The target was the divalent cation tolerance protein CutA from an unclassified Pseudonocardia.

Target sequence: MTLWEVSTATPTESDARALARSAVQAGLAAGAQVEGPVGSVFVHQGEYGEGQEWRVSLMTSEARRVALQGHLVECHVWENPQVTWRELGASDGCADWVERVTRAD

Starting nanobody, numbered sequentially along the chain: EVQLVESGGGLVQAGGSLRLFCAASGFTVSDSAMAWLRQAPGKRREWVALILDSGKKSYADSVKDRFTISRDNAKNTVSLQMNSLKPEDTAIYFCARYEDTDDDLWGQGTQVTVSS

In silico complex, binder last:
């Protein structure tokens, strides 16, 4: 049973909460955490930049990971957002919960 | 006091159209991320459409290209235009403000019934 954390970041807390809520209420994630503000440093179009962002971290199943990634890109305020993912180890109860609430019907 | 009131539901034949409205009071809809959700009998409430404060719109795959979310800032309303309706669109439809974490901004919803 493979679980995933899928992550992105947004320029405001409101945007982060909208992504978190829409993903969970679409059944694409079992839960989400919004963290922020966090400091952000980056290079964009050859230019160094700094700012503030809010991270969204979402827990999902293997079955829904690709759909969740697509949802985050589609609903993001930015045209080409950073969407990253990593595999999670989880307790049996957590894994069962995530699988149950993200099951496609 | 913040309130949302849904309206515009009804009975419609498959293939038909319907427009839902969400009247907001106590806040300005253009300052918030607003969503439509729906709940069919025996199912959990599911997200249908989102409009960000920037105006960017997004839709669940099941309704993409058939439904359009809009807002009217002068009337402080959000609407959902539903075209090419299918029996599986039958549900109670709710609008929501997504920015509050501890908010029960659910009205009674508005029933949409699509007959085959």
């Amino acid at each position: 049973m493979t679980l995933w954390e899928v992550s992105t970041a947004t320029p405001t807390e409101s945007d982060a909460r909208a992504l978190a809520r829409s993903a969970v209420q679409a059944g694409l994630a079992a839960g989400a955490q919004v963290e922020g503000p966090v400091g952000s440093v980056f290079v964009h179009q050859g230019e160094y930049g700094e700012g503030q962002e809010w991270r969204v971290s979402l827990m999902t199943s293997e079955a829904r990971r690709v759909a969740l990634q697509g949802h985050l890109v589609e609903c993001h305020v930015w045209e080409n957002p950073q969407v990253t993912w990593r595999e999670l180890g989880a307790s049996d109860g957590c894994a069962d919960w995530v699988e149950r609430v993200t099951r496609a019907d | 006091e913040v309130q949302l009131v849904e309206s515009g539901g009804g009975l419609v034949q498959a293939g038909g159209s319907l427009r839902l409205f969400c009247a907001a009071s106590g806040f300005t809809v253009s300052d918030s991320a607003m969503a439509w959700l729906r709940q069919a009998p025996g199912k959990r409430r599911e997200w249908v459409a989102l409009i960000l404060d920037s105006g960017k719109k997004s839709y669940a795959d099941s309704v993409k290209d058939r439904f359009t979310i809009s807002r009217d800032n002068a009337k402080n309303t959000v609407s959902l235009q539903m075209n090419s309706l299918k029996p599986e669109d039958t549900a109670i439809y709710f609008c929501a403000r997504y920015e509050d974490t501890d908010d029960d901004l659910w009205g009674q919803g508005t029933q949409v019934t699509v007959s085959s």

All structures and binding effects described here were computed, and none was measured.

## Step 1: Leu52→Tyr

Leu52, in the binder's CDR2, rested against the target's Val77. When Leu52→Tyr was introduced into the starting design, predicted binding declined sharply. The variant had no reliable pose from which to read contacts, though a large aromatic ring may fit poorly where leucine met valine. The starting sequence remained the working design.

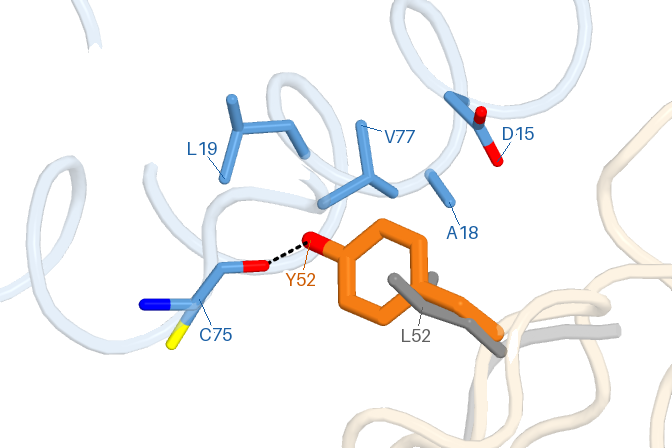
Leu52→Tyr, with the old side chain in gray, the new one in orange, and target residues including Ala18, Cys75 and Val77 in blue. Dashes in these pictures mark polar contacts in a single prediction; only those that persist from model to model count as bonds in the text.

## Step 2: Asp53→Tyr

Asp53 in CDR2 sat near another negative charge, the target's Asp15. Asp53→Tyr strongly disfavored modelled binding and was dropped. The binder could no longer be placed with confidence. Removing a like charge looks helpful on paper, so the earlier contacts do not explain this loss.

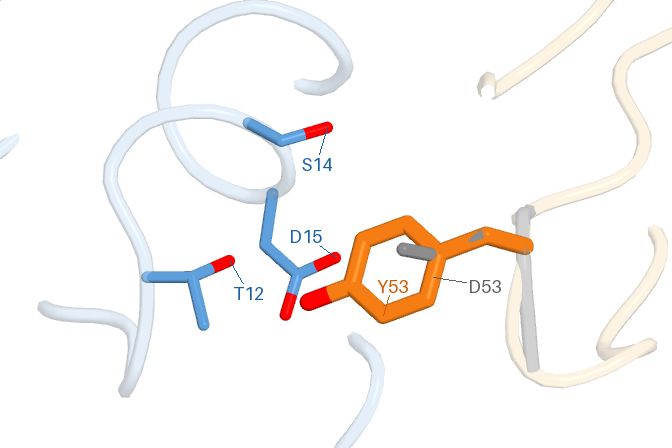
Asp53→Tyr laid onto the earlier pose, beside target Thr12, Ser14 and Asp15.

## Step 3: Ser54→Phe and Lys56→Arg

In CDR2, Ser54 grazed the target's Val77, while Lys56 lay against His76 and hydrogen-bonded to the target backbone at Glu74 and His76. What Ser54→Phe and Lys56→Arg produced together was much weaker predicted binding, and neither was kept. No dependable pose emerged. Both side chains grew, so crowding is plausible, but either could have been responsible.

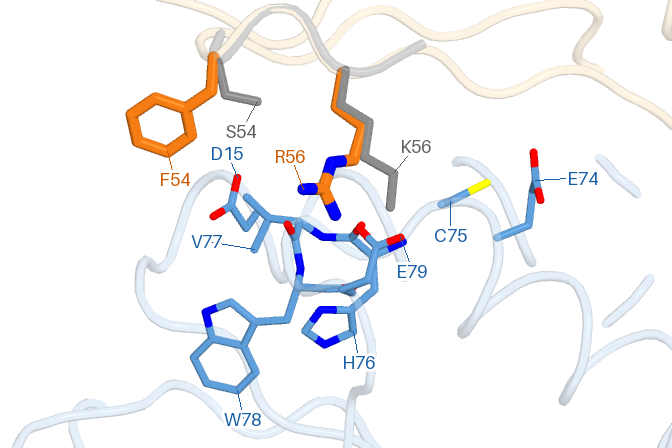
Ser54→Phe and Lys56→Arg laid onto the earlier pose, with target Asp15 and the stretch from Glu74 to Glu79.

## Step 4: Glu99→Asp

Glu99 in CDR3 made only glancing contact with the target's Ser14, Arg17 and Arg21. When Glu99→Asp went in, predicted binding improved, and the change joined the working design.

Asp99 sat against target Ser14 and hydrogen-bonded to it, and the binder's Leu50 gained contact with target Cys75. Aspartate carries the same charge on a side chain one carbon shorter, which probably put the carboxylate at a better distance from the serine.

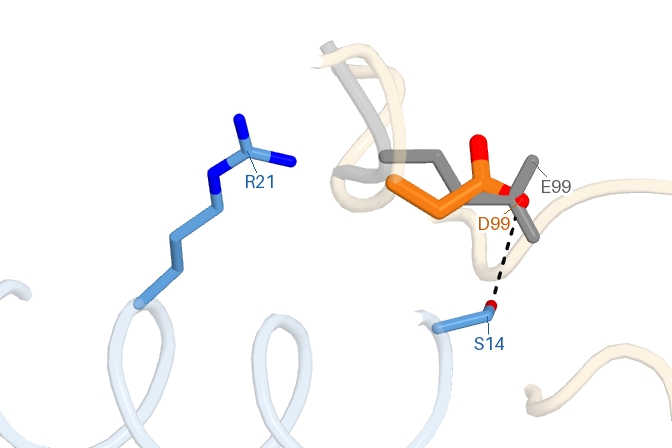
Glu99→Asp with target Ser14 and Arg21.

## Step 5: Lys56→Asn and Asp104→Trp

The binder's Lys56 still held the target backbone at Glu74 and His76, and Asp104 in CDR3 brushed target Arg21 and Gln25. Lys56→Asn with Asp104→Trp heavily disfavored computed binding, so the pair was discarded. The pose was uncertain. Asparagine may be too short to replace lysine's hydrogen bonds, or tryptophan too bulky for its site.

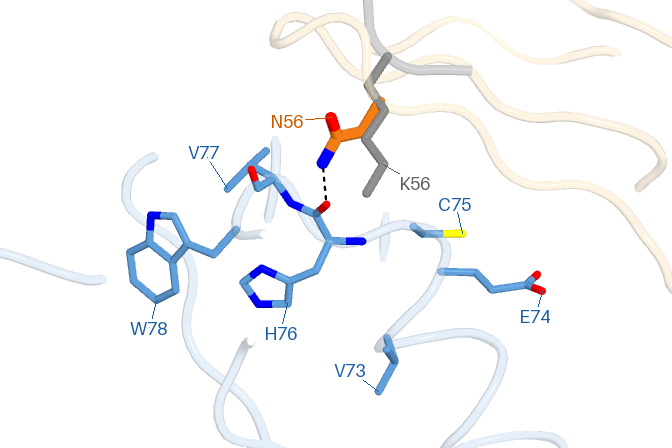
Lys56→Asn beside the target stretch from Val73 to Trp78.

## Step 6: Ser58→Asp

Ser58 in CDR2 lay against the target's Cys75. Ser58→Asp produced far weaker predicted binding and was not carried forward. With no trustworthy pose, the reason is a guess, but the change put a negative charge close to the target's Glu74, which could repel it.

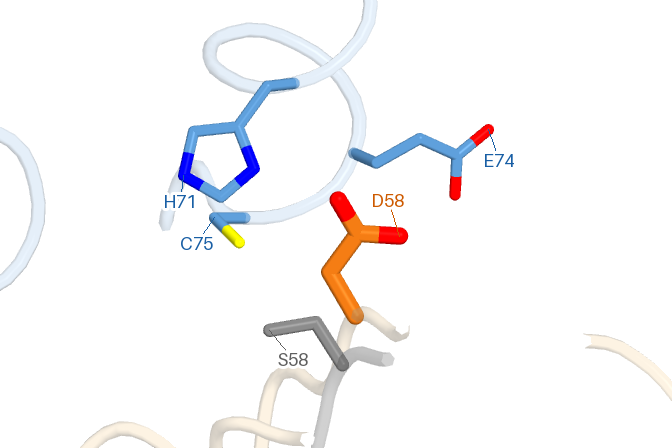
Ser58→Asp with target His71, Glu74 and Cys75.

## Step 7: Leu52→Ile and Tyr98→Trp

The binder's Leu52 touched target Val77. Tyr98 in CDR3 lay along a target helix, covering Ala18, Arg21, Ser22 and Gln25, and its backbone hydrogen-bonded to Arg21. When Leu52→Ile and Tyr98→Trp were introduced, modelled binding fell steeply, and the working design stayed as it was. The complex had no well-defined arrangement. Both changes kept the general chemistry while altering shape, which suggests that shape mattered at one site or both.

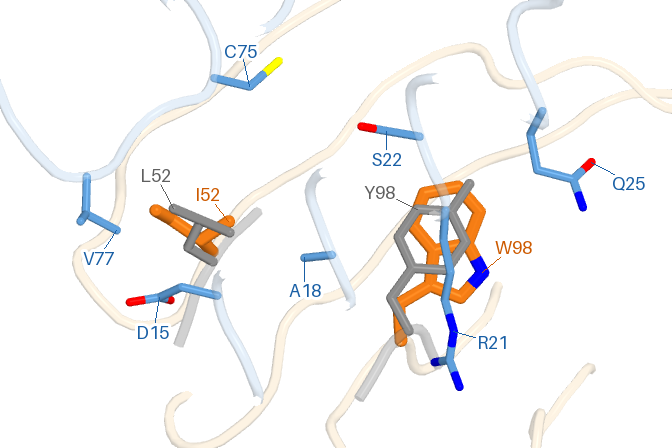
Leu52→Ile and Tyr98→Trp with target residues including Ala18, Arg21, Gln25 and Val77.

## Step 8: Leu50→Ile

Leu50 in CDR2 leaned on the target's Cys75. Leu50→Ile strongly disfavored predicted binding and was rejected. No convincing pose was found. Isoleucine matches leucine in size but branches closer to the backbone, so hydrophobicity alone was apparently not enough here.

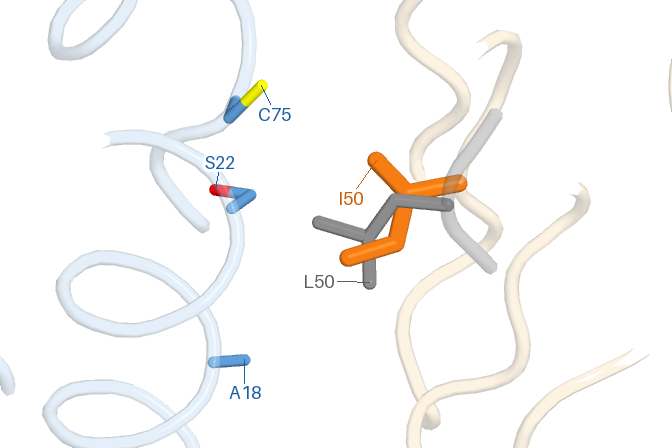
Leu50→Ile with target Ala18, Ser22 and Cys75.

## Step 9: Asp99→Phe and Asp102→Pro

In CDR3, Asp99 hydrogen-bonded to the target's Ser14, and Asp102 only just reached target Arg21. What Asp99→Phe and Asp102→Pro gave was much weaker computed binding, and both were dropped. The binder's placement became unreliable. Phenylalanine cannot make aspartate's hydrogen bond, and proline could have distorted the loop, but this step did not separate those effects.

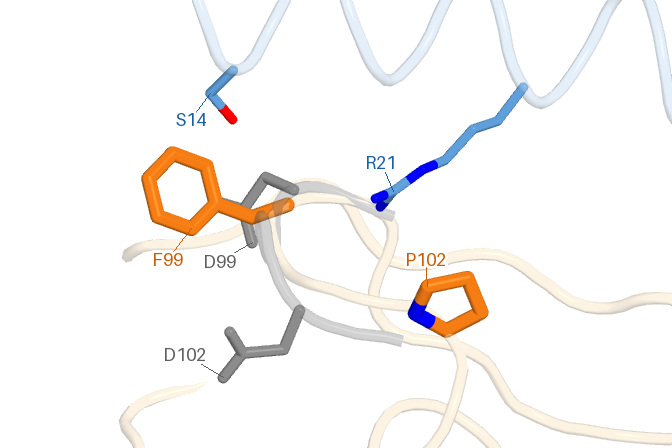
Asp99→Phe and Asp102→Pro with target Ser14 and Arg21.

## Step 10: Lys56→Met and Asp99→Gly

Both binder residues made hydrogen bonds to the target, Lys56 to the backbone of Glu74 and His76, and Asp99 to Ser14. When Lys56→Met and Asp99→Gly went in, predicted binding declined severely, and neither was retained. There was no settled pose to inspect. Neither replacement can supply those side-chain hydrogen bonds, so anchoring may have suffered in either loop.

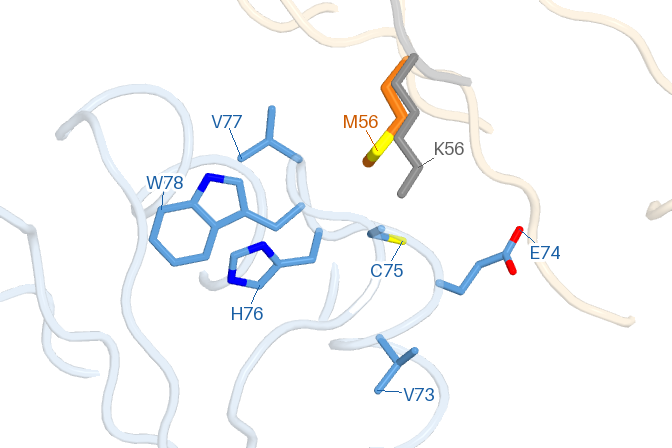
Lys56→Met laid onto the earlier pose, beside target Val73 through Trp78.

## Step 11: Asp99→Phe

This time the binder's Asp99, the partner of target Ser14, was changed alone. Asp99→Phe greatly disfavored modelled binding and was set aside. The pose was again unresolved, but phenylalanine was evidently enough to cause a large loss without the proline of step 9. The position seemed to suit a short polar side chain.

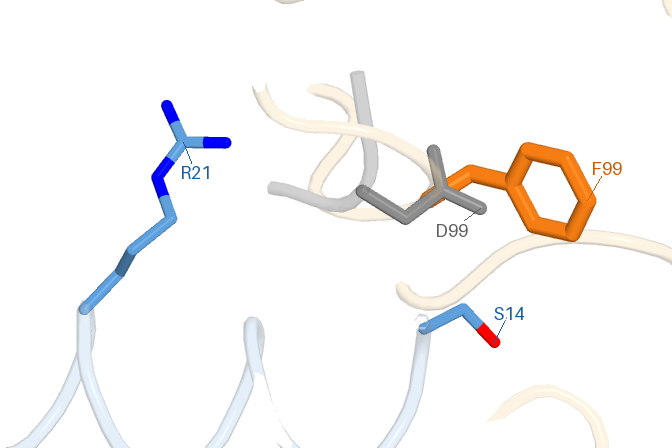
Asp99→Phe with target Ser14 and Arg21.

## Step 12: Tyr98→Asn

The binder's Tyr98 spanned Ala18, Arg21, Ser22 and Gln25 on the target helix. Tyr98→Asn produced far weaker predicted binding, so tyrosine stayed. New contacts could not be assigned with confidence. Asparagine probably covers too little of a surface that the tyrosine ring fitted well.

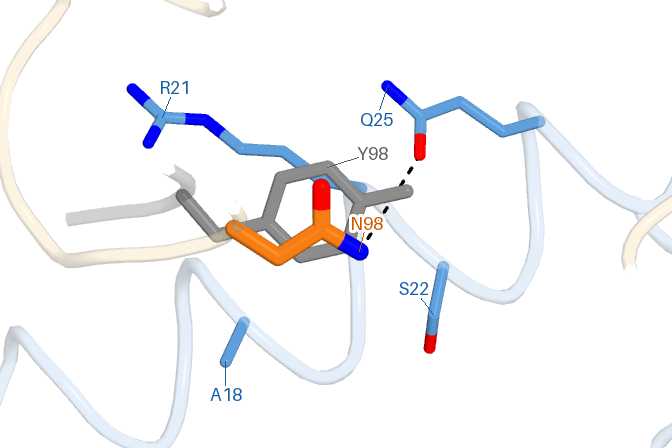
Tyr98→Asn with target Ala18, Arg21, Ser22 and Gln25.

## Step 13: Ser54→Val and Thr101→Ser

The binder's Ser54 skimmed target Val77, and Thr101 in CDR3 lightly touched target Glu13 and Arg17. When Ser54→Val and Thr101→Ser were introduced, computed binding dropped sharply, and the pair was not kept.

Val54 still hardly reached Val77, and Ser101 had no stable contact with the target. Nearby in CDR3, the backbone hydrogen bond to target Arg21 passed from Asp100 to Asp99, while close contact with target Ser14 passed the other way. A shift in the loop may have contributed, though these small exchanges do not clearly explain so large a loss.

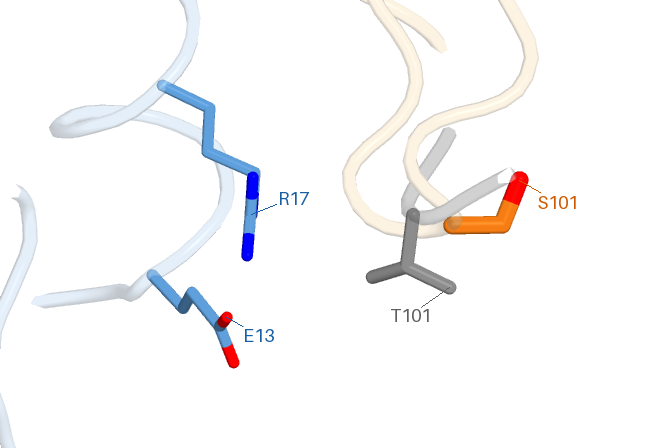
Thr101→Ser with target Glu13 and Arg17.

## Step 14: Asp104→Ile

The binder's Asp104 was in marginal contact with target Arg21 and Gln25. Asp104→Ile strongly favored predicted binding and entered the working design alongside Asp99.

Ile104 settled against Arg21. Arginine has a hydrocarbon stem below its charged tip, and a compact nonpolar side chain may have gained more there than an aspartate that formed no salt bridge.

Other binder residues adjusted too. Asp99 gained a backbone hydrogen bond to Arg21 as Tyr98 lost its own, and Asp100 came against target Glu13 despite their like charges. Leu50 eased away from target Cys75, and Asp99 no longer pressed on Ser14. The benefit may therefore reflect the rearranged loop as well as the new contact.

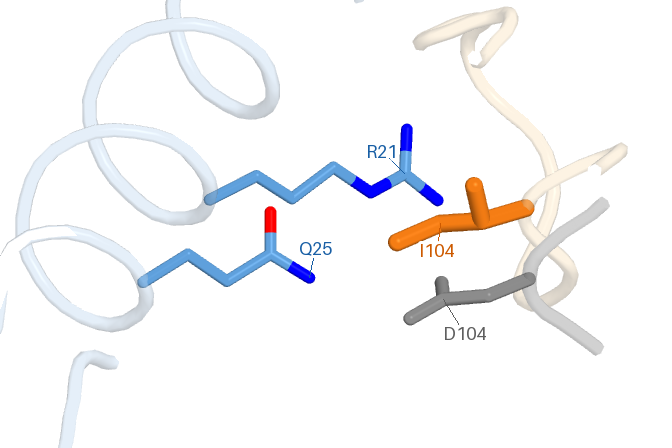
Asp104→Ile with target Arg21 and Gln25.

## Step 15: Ser58→Gly and Tyr59→Arg

In CDR2, Ser58 now rested on the target's Glu74 and Cys75, while Tyr59 grazed Glu74. What Ser58→Gly and Tyr59→Arg produced was tighter predicted binding, and both were carried forward.

Neither new residue made more than faint contact. Elsewhere, the binder's Leu50 moved from target Ala18 to Cys75, Tyr98 gained packing against Gln25, and Lys56 stopped leaning on His76. Glycine may have let the surfaces settle differently, and arginine may have offered a favorable charge near Glu74, although no salt bridge appeared. Neither change can be credited alone.

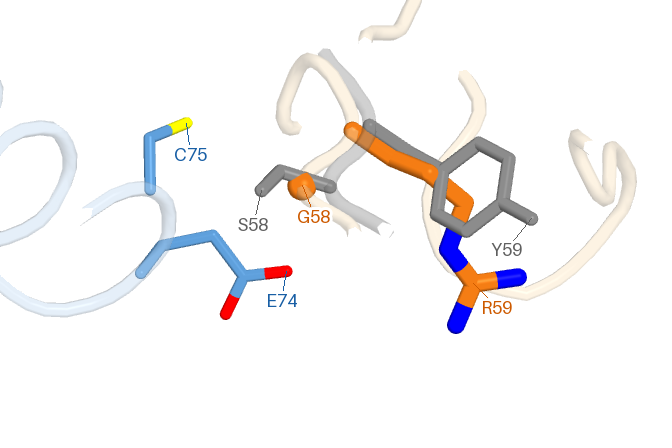
Ser58→Gly and Tyr59→Arg with target Glu74 and Cys75.

## Step 16: Asp103→Tyr

Asp103 in CDR3 scarcely reached the target's Arg21. When Asp103→Tyr was introduced, modelled binding held roughly steady, and the working design kept aspartate. Tyr103 was similarly peripheral, which probably explains why such different chemistry mattered so little.

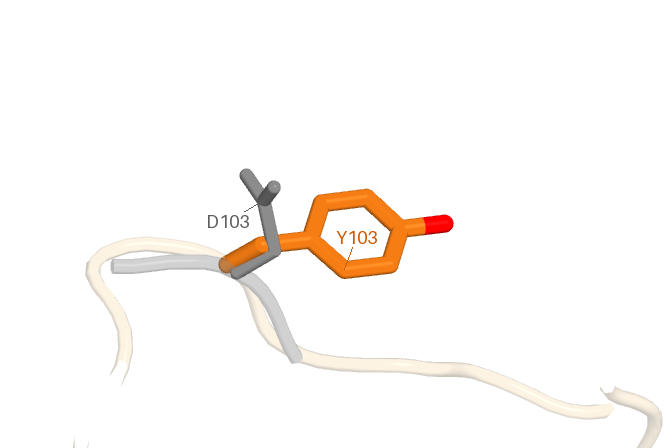
Asp103→Tyr, with no target residue near enough to be drawn.

## Step 17: Ser54→Met and Tyr98→Trp

The binder's Ser54 brushed target Val77, and Tyr98 covered its patch from Ala18 to Gln25, with a hydrogen bond to Gln25. Ser54→Met with Tyr98→Trp strongly disfavored predicted binding, and both were dropped.

Met54 made firm contact with Val77. Trp98 covered the same helix residues and hydrogen-bonded to the backbone of Ala18 and, through its own backbone, to Arg21. The binder's Lys56 also gained bonds to the target backbone at Val73 and Trp78. However, the hydrogen bond to Gln25 disappeared, as did Asp99's backbone bond to Arg21 and Asp100's contact with Glu13. The larger ring may have displaced CDR3, which would fit step 7, but tryptophan was never tried alone.

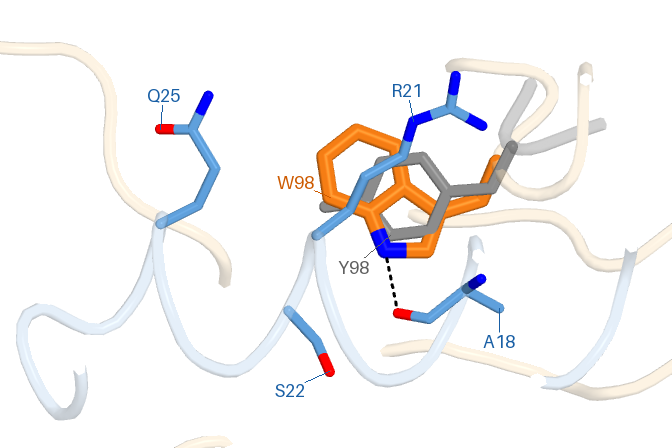
Tyr98→Trp with target Ala18, Arg21, Ser22 and Gln25.

## Step 18: Thr101→Gln

In the working design, the backbone of Thr101 hydrogen-bonded to the target's Arg17 and Arg21. Thr101→Gln produced weaker computed binding and was not adopted.

Gln101 lay against Arg17 without those bonds. The binder's Tyr98 and Asp100 took up backbone bonds to Arg21 while Asp99 lost its own, and Tyr98 lost contact with target Ala18. Threonine's branched side chain may help hold the loop in shape, a reading also consistent with the serine variant in step 13.

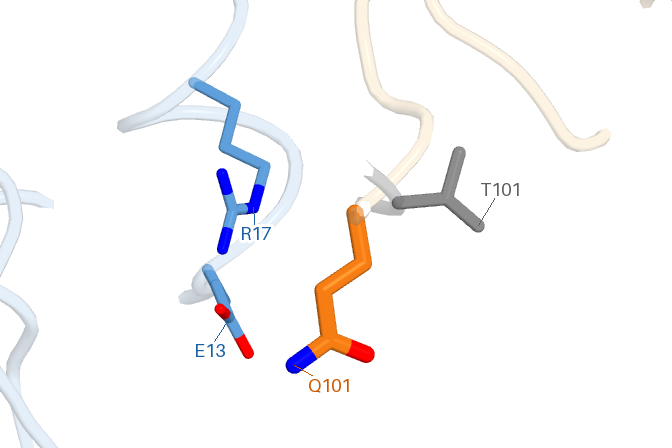
Thr101→Gln with target Glu13 and Arg17.

## The final design and what the predictions favor

The best design came from step 15 and carried Ser58→Gly, Tyr59→Arg, Glu99→Asp and Asp104→Ile. It was predicted to bind far better than the start, with a confidently modelled interface.

Final sequence: EVQLVESGGGLVQAGGSLRLFCAASGFTVSDSAMAWLRQAPGKRREWVALILDSGKKGRADSVKDRFTISRDNAKNTVSLQMNSLKPEDTAIYFCARYDDTDDILWGQGTQVTVSS

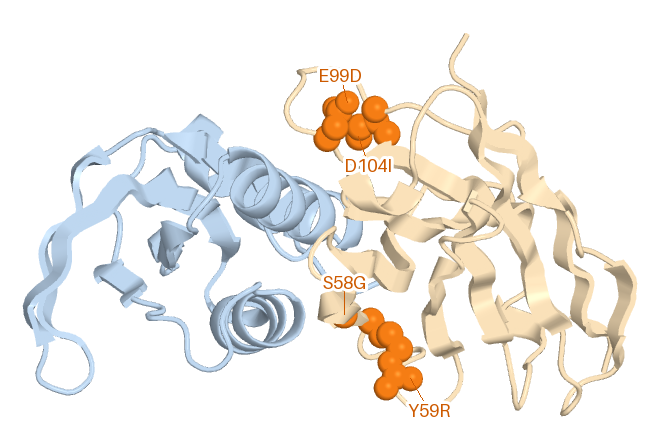
The whole final complex, with the target in pale blue, the binder in pale orange and the side chains that differ from the start as orange spheres.

Along the target helix from Glu13 to Ala26, the predictions favored a CDR3 with tyrosine at 98, a short aspartate at 99, threonine at 101 and a nonpolar isoleucine at 104 against target Arg21. Loop shape appeared important, since the backbone of binder residues 99 to 101 hydrogen-bonded to target Arg17 and Arg21, and Asp102 formed a salt bridge with Arg17. Position 103 tolerated tyrosine without benefit.

Around target Glu74 to Val77, they favored binder leucines at 50 and 52 against Cys75 and Val77, Lys56 reaching the backbone of His76, and Gly58 paired with Arg59. The framework contributed as well, although these positions were never varied. Its Trp47 bridged target Ser22, Gln25, Ala26, His71 and Cys75, Leu37 touched Gln25, Arg44 bonded to the backbone of Val101, and Lys64 formed a salt bridge with Glu74.

The predictions argued against tyrosine at binder positions 52 and 53, isoleucine at 50, aspartate at 58, asparagine at 98, phenylalanine at 99 and glutamine at 101. Every pair that replaced Ser54 or Lys56, or put tryptophan at 98, also fared badly, though those effects were not isolated. Overall, they favored preserving the shapes of the well-seated leucines and tyrosine, and giving loosely engaged CDR3 positions 99 and 104 compact side chains suited to their target neighbors.